# Greasy centre, charged rim: designing a binder for HpaR

How does a small protein hold a surface that is greasy in the middle and charged around the edge? That is the problem posed by this site on HpaR, the homoprotocatechuate degradation operon regulator from Alphaproteobacteria. Small alanines, a leucine and a valine offer shallow hydrophobic ground, while arginines, lysines and acids surround them. A binder needs nonpolar side chains that fit the centre and charges that match the rim.

The target, possibly one domain of the full protein, has this sequence: MTTPDPDRPDAGARTRPDLPETSRSLPIVMLRARETMMAPIRQMLQKVDVTEQQWRVLRVLDERGTLDPKDLAQAACLLNPSLTRIMQHLERKGLIRRKDHPSDRRKVLLDITPEGVALLRAAAPESQAIFARLEEQLGRDKVERLLDLLNELSGLELD

The binder is a minibinder of 89 residues, and it starts as: SPTDGMNPREEKEFAGALARLQLRAIEDAAEEGTEEADRRAIRLRPVVLNAARPLPYFRQVVEELIAEARRLGRSEAVMAVLEEFLRSA

The predicted pose of the binder on its target:
């Protein structure tokens, strides 16, 4: 049995007036929530030997079709130097391929391969199970509300 | 299900792509030559088999891949995986 130290503030609530507790900071709470979701997803991704960033590239190409690198980086939330390395790795694994630009052969377009699509589809049951567990715990309505709020937040212009 | 909404042609193409994923991982591991690369290929195998096992054309696709691999003289590692897929089909 422990007694609080009378010479110290409540050990569970050391906050400053000009900053919220970390549990009420949007960027920190979003980071914590992301880590909760990503932990089982990373385990799934390890089985198919792709990183989170590589997975995003595959998902974007599968969803949107053929893209140039600039559009792909933007859609996958990646910096351009990161995308160059990811493209090389995914191409070497046969998960994406380069296509000639129809009007300029010096420009490259990127497309997912049948193997890339098969990887996504093979991983989909475990991904669906992870999200099913989330929905079971929060309830479908809360998950949909959370998605709506996060999409709305993403659309703000805070700069 | 990974095949929801697929017609038979798409299912056959999916089965082929799954097998090629595993074959590529084995070839990459042989080229890299490390235990870590071998472990990556091993981790992928059950994911591929679980997705492929329910497919009605998986056995046929594997038989075609075996015939092609023999004609091309592919490695013993490739042949071993294809034979395992055939047993699992």
């Amino acid at each position: 049995m422990t007694t609080p130290d009378p010479d110290r503030p409540d050990a569970g609530a050391r906050t400053r007036p000009d900053l919220p507790e970390t549990s009420r900071s949007l960027p920190i709470v979003m980071l914590r929530a992301r880590e909760t979701m990503m932990a089982p997803i990373r385990q799934m991704l390890q089985k198919v030997d792709v990183t989170e960033q590589q997975w995003r590239v595959l998902r974007v190409l599968d969803e949107r079709g053929t893209l140039d690198p600039k559009d792909l980086a933007q859609a996958a939330c990646l910096l351009n130097p990161s995308l160059t390395r990811i493209m090389q790795h995914l191409e070497r694994k046969g998960l994406i391929r380069r296509k000639d630009h129809p009007s300029d052969r010096r420009k490259v377009l990127l497309d997912i391969t049948p193997e890339g699509v098969a990887l996504l589809r093979a991983a989909a049951p475990e991904s669906q199970a992870i999200f099913a567990r989330l929905e079971e715990q929060l309830g479908r309505d809360k998950v949909e509300r959370l998605l709506d709020l996060l999409n709305e937040l993403s659309g703000l212009e805070l700069d | 299900s990974p095949t929801d909404g697929m017609n038979p042609r798409e299912e056959k193409e999916f089965a082929g792509a799954l097998a090629r994923l595993q074959l590529r991982a084995i070839e990459d591991a042989a080229e890299e030559g490390t235990e870590e690369a071998d472990r990556r290929a091993i981790r992928l195998r059950p994911v591929v088999l679980n997705a492929a096992r329910p497919l009605p054309y998986f056995r046929q696709v594997v038989e075609e891949l075996i015939a092609e691999a023999r004609r091309l003289g592919r490695s013993e590692a490739v042949m071993a995986v294809l034979e395992e897929f055939l047993r699992s089909a």

Every structure and outcome here is computed, not measured: the effects are a structural model's likely but unverified predictions, and whether any of these designs really binds is unknown.

Two binder helices do most of the work. Helix 1 runs along the target's Pro114, Glu115, Ala118 and Leu119, while helix 2 covers the target's Gln46 to Asp49 and Ala122. The binder's first loop sits by the target's Arg121. Each mutant below is compared with the current lead, the best design so far, which at first is the starting design.

## The end of helix 2 and the loop beyond

If p.Pro56Ile went into the binder, would the complex with the target be more or less stable?

More stable, according to the model, by a plain margin, so this mutant becomes the current lead. Residue 56 lies in a loop and has no steady contact with the target either as Pro or as Ile. The contacts therefore don't explain the gain.

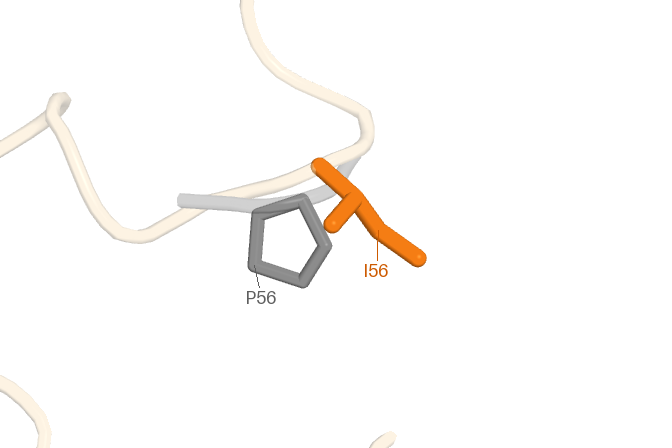
Close-up of p.Pro56Ile, with the old side chain in gray and the new one in orange; no target residue (these would be blue) is close enough to be drawn. These views use one predicted model apiece and draw its polar contacts as dashes; the text follows the consensus of the predictions, so the two can differ.

Is the mutant with p.Ser1Val and p.Ala51Lys worse at binding the target than the current lead?

Yes, it is predicted to be far worse, and the lead stays. Binder residue 1 touches nothing on the target before or after. On helix 2, Ala51 rests against the target's Ala122; Lys51 keeps that contact and adds the target's Arg121. Meanwhile the binder's Pro2 loses its backbone hydrogen bond to Arg121 and its packing on Arg121 and Pro125. The longer side chain may crowd this corner, though the two changes came together.

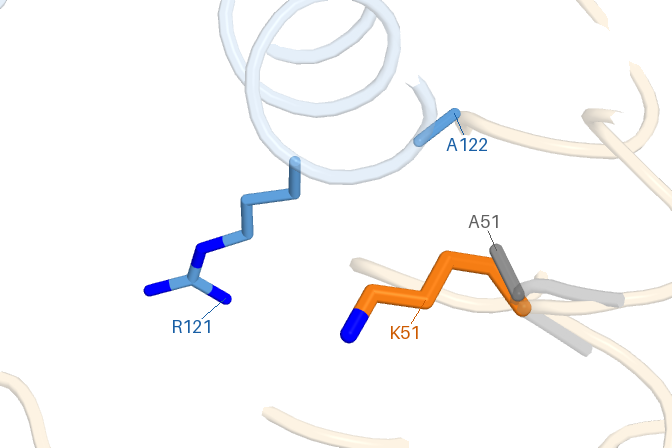
Close-up of p.Ala51Lys beside the target's Arg121 and Ala122.

## The middle of helix 1 and the start of helix 2

Rate p.Met6Leu together with p.Leu18Ala: helps, hurts, or neutral?

Hurts, and by a large predicted margin; the lead is unchanged. In the lead, the binder's Met6 lies against the target's Arg121, and Leu18 on helix 1 covers the target's Ala118. The model places neither replacement reliably. Ala is much smaller than Leu, so lost hydrophobic cover at position 18 is a likely factor, but Met6Leu may share the blame.

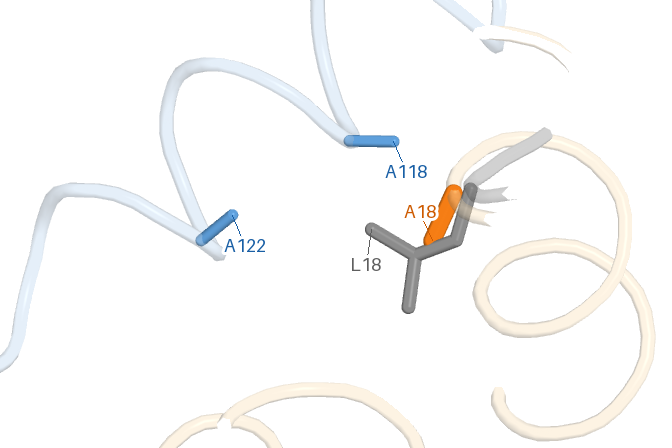
Close-up of p.Leu18Ala near the target's Ala118 and Ala122.

If p.Arg40Leu and p.Arg43Tyr went into the binder, would the complex be more or less stable?

Far less stable, the model predicts, so neither change is kept. Both positions are on helix 2. Arg40 forms a salt bridge with the target's Asp49, while the side chain of Arg43 hydrogen-bonds to the backbone of the target's Gln46 and packs against Gln46 and Lys47. Neither new side chain has a trustworthy position. Uncharged Leu cannot replace the salt bridge, which probably accounts for part of the loss; the share due to Tyr43 is unknown.

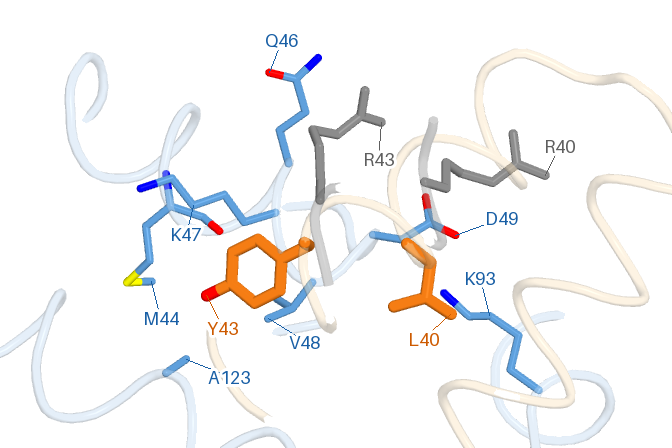
Close-up of p.Arg43Tyr and p.Arg40Leu, laid onto the earlier design's pose, with target residues including Gln46, Lys47, Val48 and Asp49.

Is the mutant with p.Ala19Leu and p.Arg45Ile worse at binding the target than the current lead?

No, it is predicted to be plainly better, and it becomes the current lead with both changes added to Ile56. Position 19 is on helix 1 and position 45 on helix 2, and neither steadily touches the target in either form. Some contacts even disappear: the binder's Leu21 no longer packs on the target's Glu115 and Ala118, nor Val47 on Lys47. The contacts leave the gain unexplained, and the two changes cannot be credited separately.

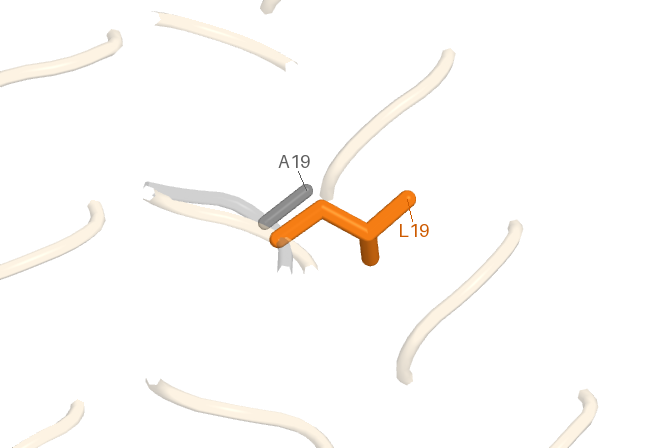
Close-up of p.Ala19Leu, where no target residue is close enough to be drawn.

## Both helices, from Pro114 to Ala122

Rate p.Ala17Ser with p.Ala51Leu: helps, hurts, or neutral?

Hurts, with a large predicted loss, and the lead stays. On helix 1, residue 17 packs on the target's Pro114 both as Ala and as Ser. On helix 2, Leu51 keeps Ala51's contact with the target's Ala122 and reaches Arg121 as well. Again the binder's Pro2 loses its hold on Arg121 and Pro125. Extra bulk at position 51 is a plausible cause, but this pair doesn't isolate it.

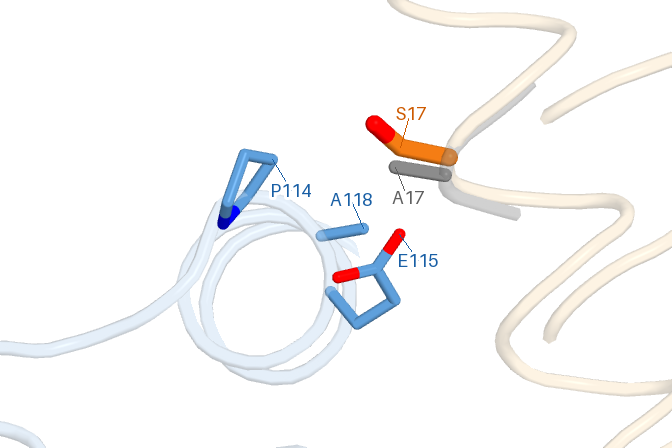
Close-up of p.Ala17Ser near the target's Pro114, Glu115 and Ala118.

If p.Arg20Tyr went into the binder, would the complex be more or less stable?

Less stable by far, in the model's estimate; Arg20 remains. This helix 1 residue packs against the target's Glu115 and forms a salt bridge with it. Tyr20 gets no dependable placement. Tyr carries no positive charge to answer the acid, which is the likely reason, and here a single change bears the whole loss.

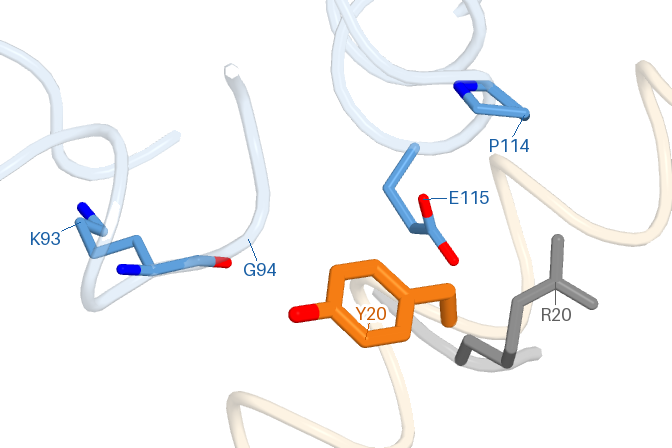
Close-up of p.Arg20Tyr, laid onto the earlier design's pose, near the target's Lys93, Gly94, Pro114 and Glu115.

Is the mutant with p.Phe14Leu and p.Val47Ile worse at binding the target than the current lead?

Yes, far worse by prediction, so the lead holds. On helix 1, Leu14 still meets the target's Ala118 and Arg121, as Phe14 does. On helix 2, Ile47 still meets the target's Val48 and Ala122, as Val47 does. Yet the whole pose shifts: the binder's Pro2 loses its packing on Arg121 and Pro125, and Asp4 loses its backbone hydrogen bond to Arg121. Small misfits in shape could cause such a shift, but which change is responsible stays open.

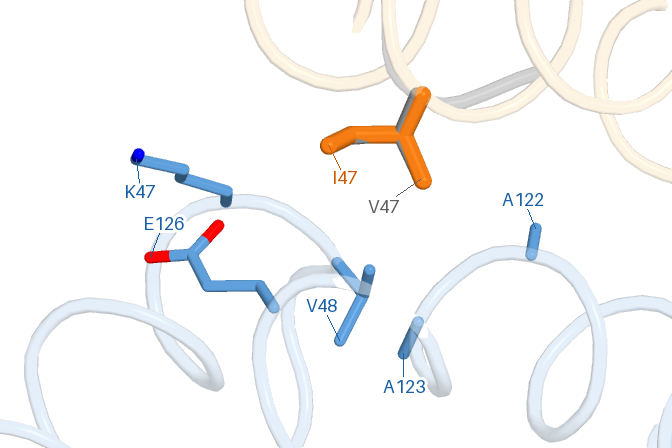
Close-up of p.Val47Ile with target residues including Lys47, Val48, Ala122 and Ala123.

## Leu44 on helix 2 and Leu21 on helix 1

Rate p.Leu44Val: helps, hurts, or neutral?

Hurts, and the predicted loss is large; Leu44 stays. Both Leu and Val pack on the target's Val48. Nearby, the binder's Val47 gains contact with the target's Lys47, while Arg43 loses its packing on Gln46. Since the main contact survives, side-chain shape probably matters here as well as greasiness.

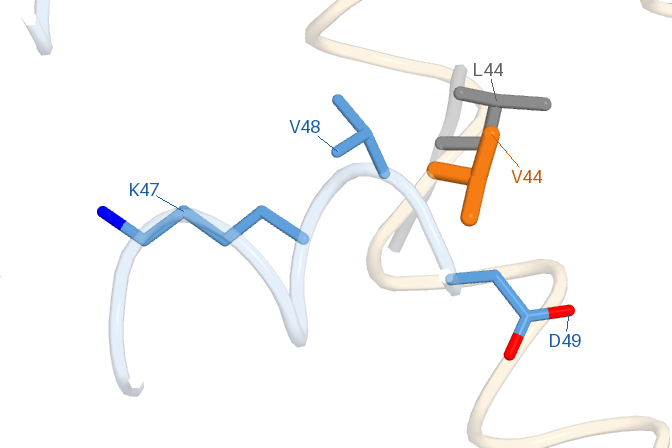
Close-up of p.Leu44Val near the target's Lys47, Val48 and Asp49.

If p.Leu21Tyr went into the binder, would the complex be more or less stable?

Much less stable, as modelled, so the lead keeps Leu21. From helix 1, Leu21 packs on the target's Leu119, one greasy side chain against another. Tyr21 has no reliable position. It is bulkier and more polar than Leu, which probably suits this spot poorly.

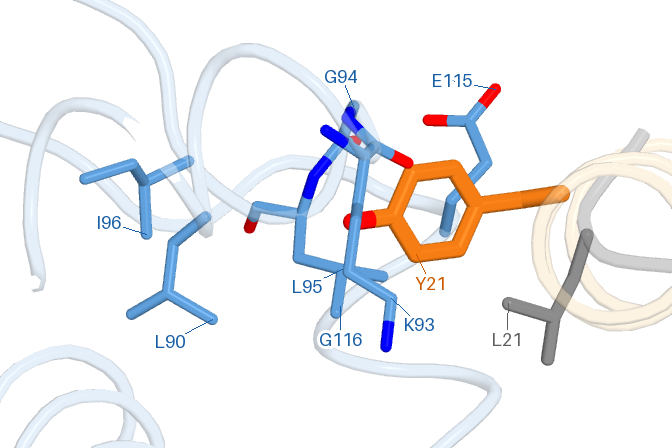
Close-up of p.Leu21Tyr, laid onto the earlier design's pose, with target residues including Lys93, Leu95 and Glu115.

Is the mutant with p.Leu21Tyr and p.Arg40Ser worse at binding the target than the current lead?

Yes, it too is predicted to be far worse, and the lead is untouched. Tyr21 again gives up Leu21's packing on the target's Leu119, and Ser40 gives up Arg40's salt bridge with Asp49; neither new residue is placed with confidence. Ser has no charge to offer Asp49. Still, Tyr21 alone already comes out far worse, so the cost of Ser40 can't be read from this mutant.

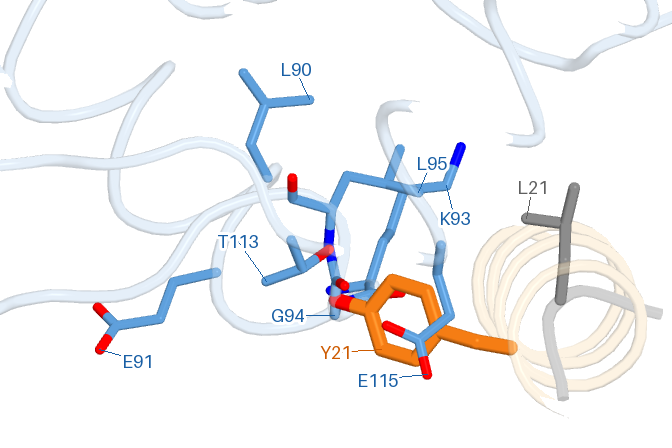
Close-up of p.Leu21Tyr, laid onto the earlier design's pose, with target residues including Leu90, Glu91, Lys93 and Glu115.

## The contact faces of the two helices

Rate p.Ala17Arg: helps, hurts, or neutral?

Hurts, with a large loss expected from the model; Ala17 stays. This helix 1 alanine sits against the target's Pro114. Arg17 cannot be placed confidently. A long, charged side chain is probably a poor substitute for a small, nonpolar one at this contact.

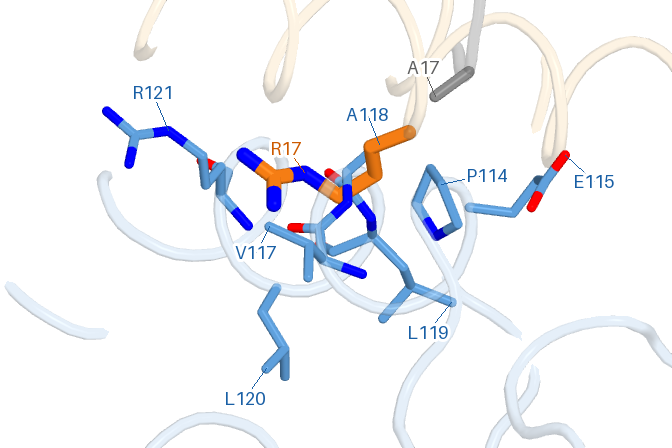
Close-up of p.Ala17Arg, laid onto the earlier design's pose, with target residues including Pro114, Glu115 and Ala118.

If p.Leu44Ile went into the binder, would the complex be more or less stable?

Far less stable, on the model's reckoning, and Leu44 is retained. Ile44 keeps the packing on the target's Val48, adds packing on Asp49 and gains a backbone-to-backbone hydrogen bond with Lys47. Against that, the binder's Arg40 loses its packing on Asp49. Ile is as greasy and as large as Leu but differently branched, so shape is again the likelier explanation; the contact tally alone wouldn't predict so large a loss.

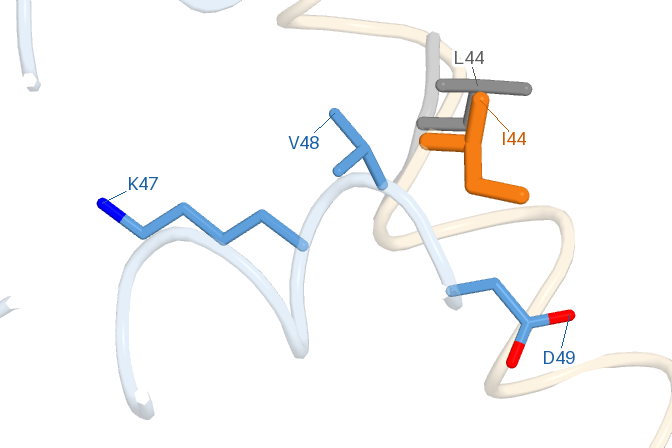
Close-up of p.Leu44Ile near the target's Lys47, Val48 and Asp49.

Is the p.Leu18Glu mutant worse at binding the target than the current lead?

Yes, the model puts it far behind, so Leu18 remains. In the lead, this helix 1 residue packs on the target's Ala118. Glu18 has no dependable pose. Its negative charge is probably costly where a nonpolar side chain had covered a nonpolar alanine.

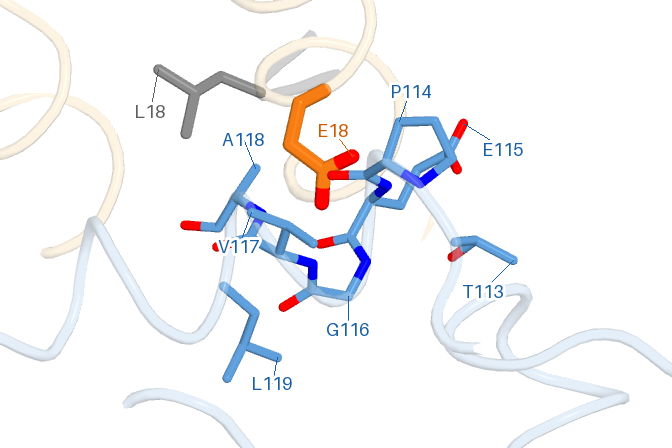
Close-up of p.Leu18Glu, laid onto the earlier design's pose, with target residues including Pro114, Glu115, Ala118 and Leu119.

Rate p.Leu18Lys with p.Leu44Phe: helps, hurts, or neutral?

Hurts, again by a large predicted margin, and neither change is kept. Leu18's packing on the target's Ala118 and Leu44's packing on Val48 both give way to side chains the model can't place firmly. Lys brings charge to a greasy contact and Phe brings a bulky ring; either could be at fault.

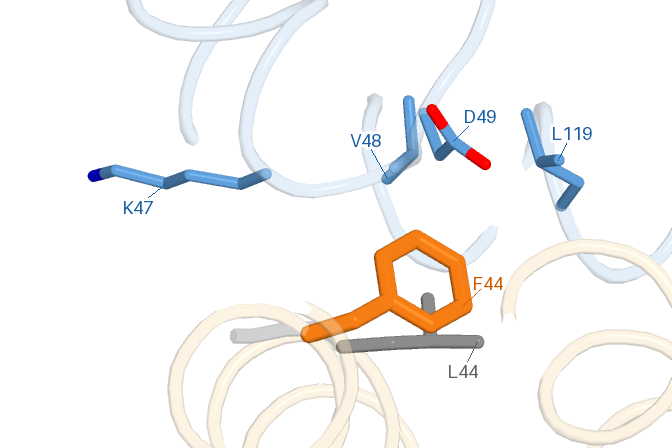
Close-up of p.Leu44Phe, laid onto the earlier design's pose, near the target's Lys47, Val48, Asp49 and Leu119.

## The best design and what the site wants

The overall best is the starting design with p.Pro56Ile, p.Ala19Leu and p.Arg45Ile, predicted to be far better than the start: SPTDGMNPREEKEFAGALLRLQLRAIEDAAEEGTEEADRRAIRLIPVVLNAARPLIYFRQVVEELIAEARRLGRSEAVMAVLEEFLRSA

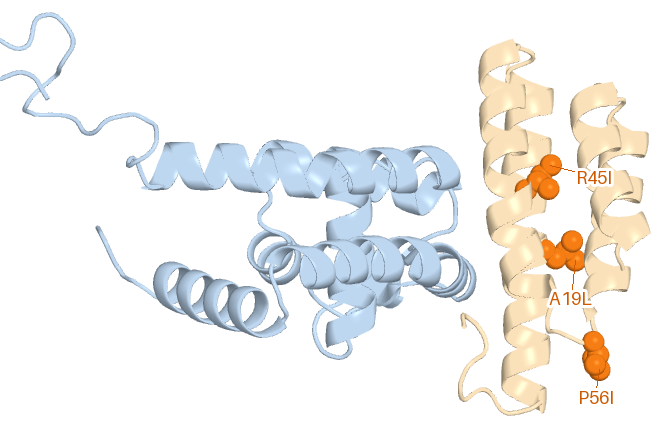
The whole final complex, with the target in pale blue, the binder in pale orange, and the side chains that differ from the start as orange spheres.

What does this target want from a binder? Along its greasy centre, the predictions favor leucine at binder positions 18, 21 and 44. Charge at 18, tyrosine at 21, and even the close relatives valine and isoleucine at 44 are best avoided. Phe14 and Val47 also contact this ground, but their replacements were tested only together.

At the rim, the predictions favor arginine at position 20, facing the target's Glu115. Arg40, facing Asp49, looks valuable for the same reason, and Arg43 may help beside it, though neither was tested alone. Arg24, whose side chain hydrogen-bonds to the backbone of the target's Arg92 and Lys93, was never changed.

Where the helices come close, small side chains are favored: arginine at 17 looks costly, and larger residues at 51 appear only in losing pairs, both of which disturb Pro2 near Arg121. Finally, all three kept changes lie at positions without steady target contact, a reminder that a predicted gain need not come from a new touch on the target.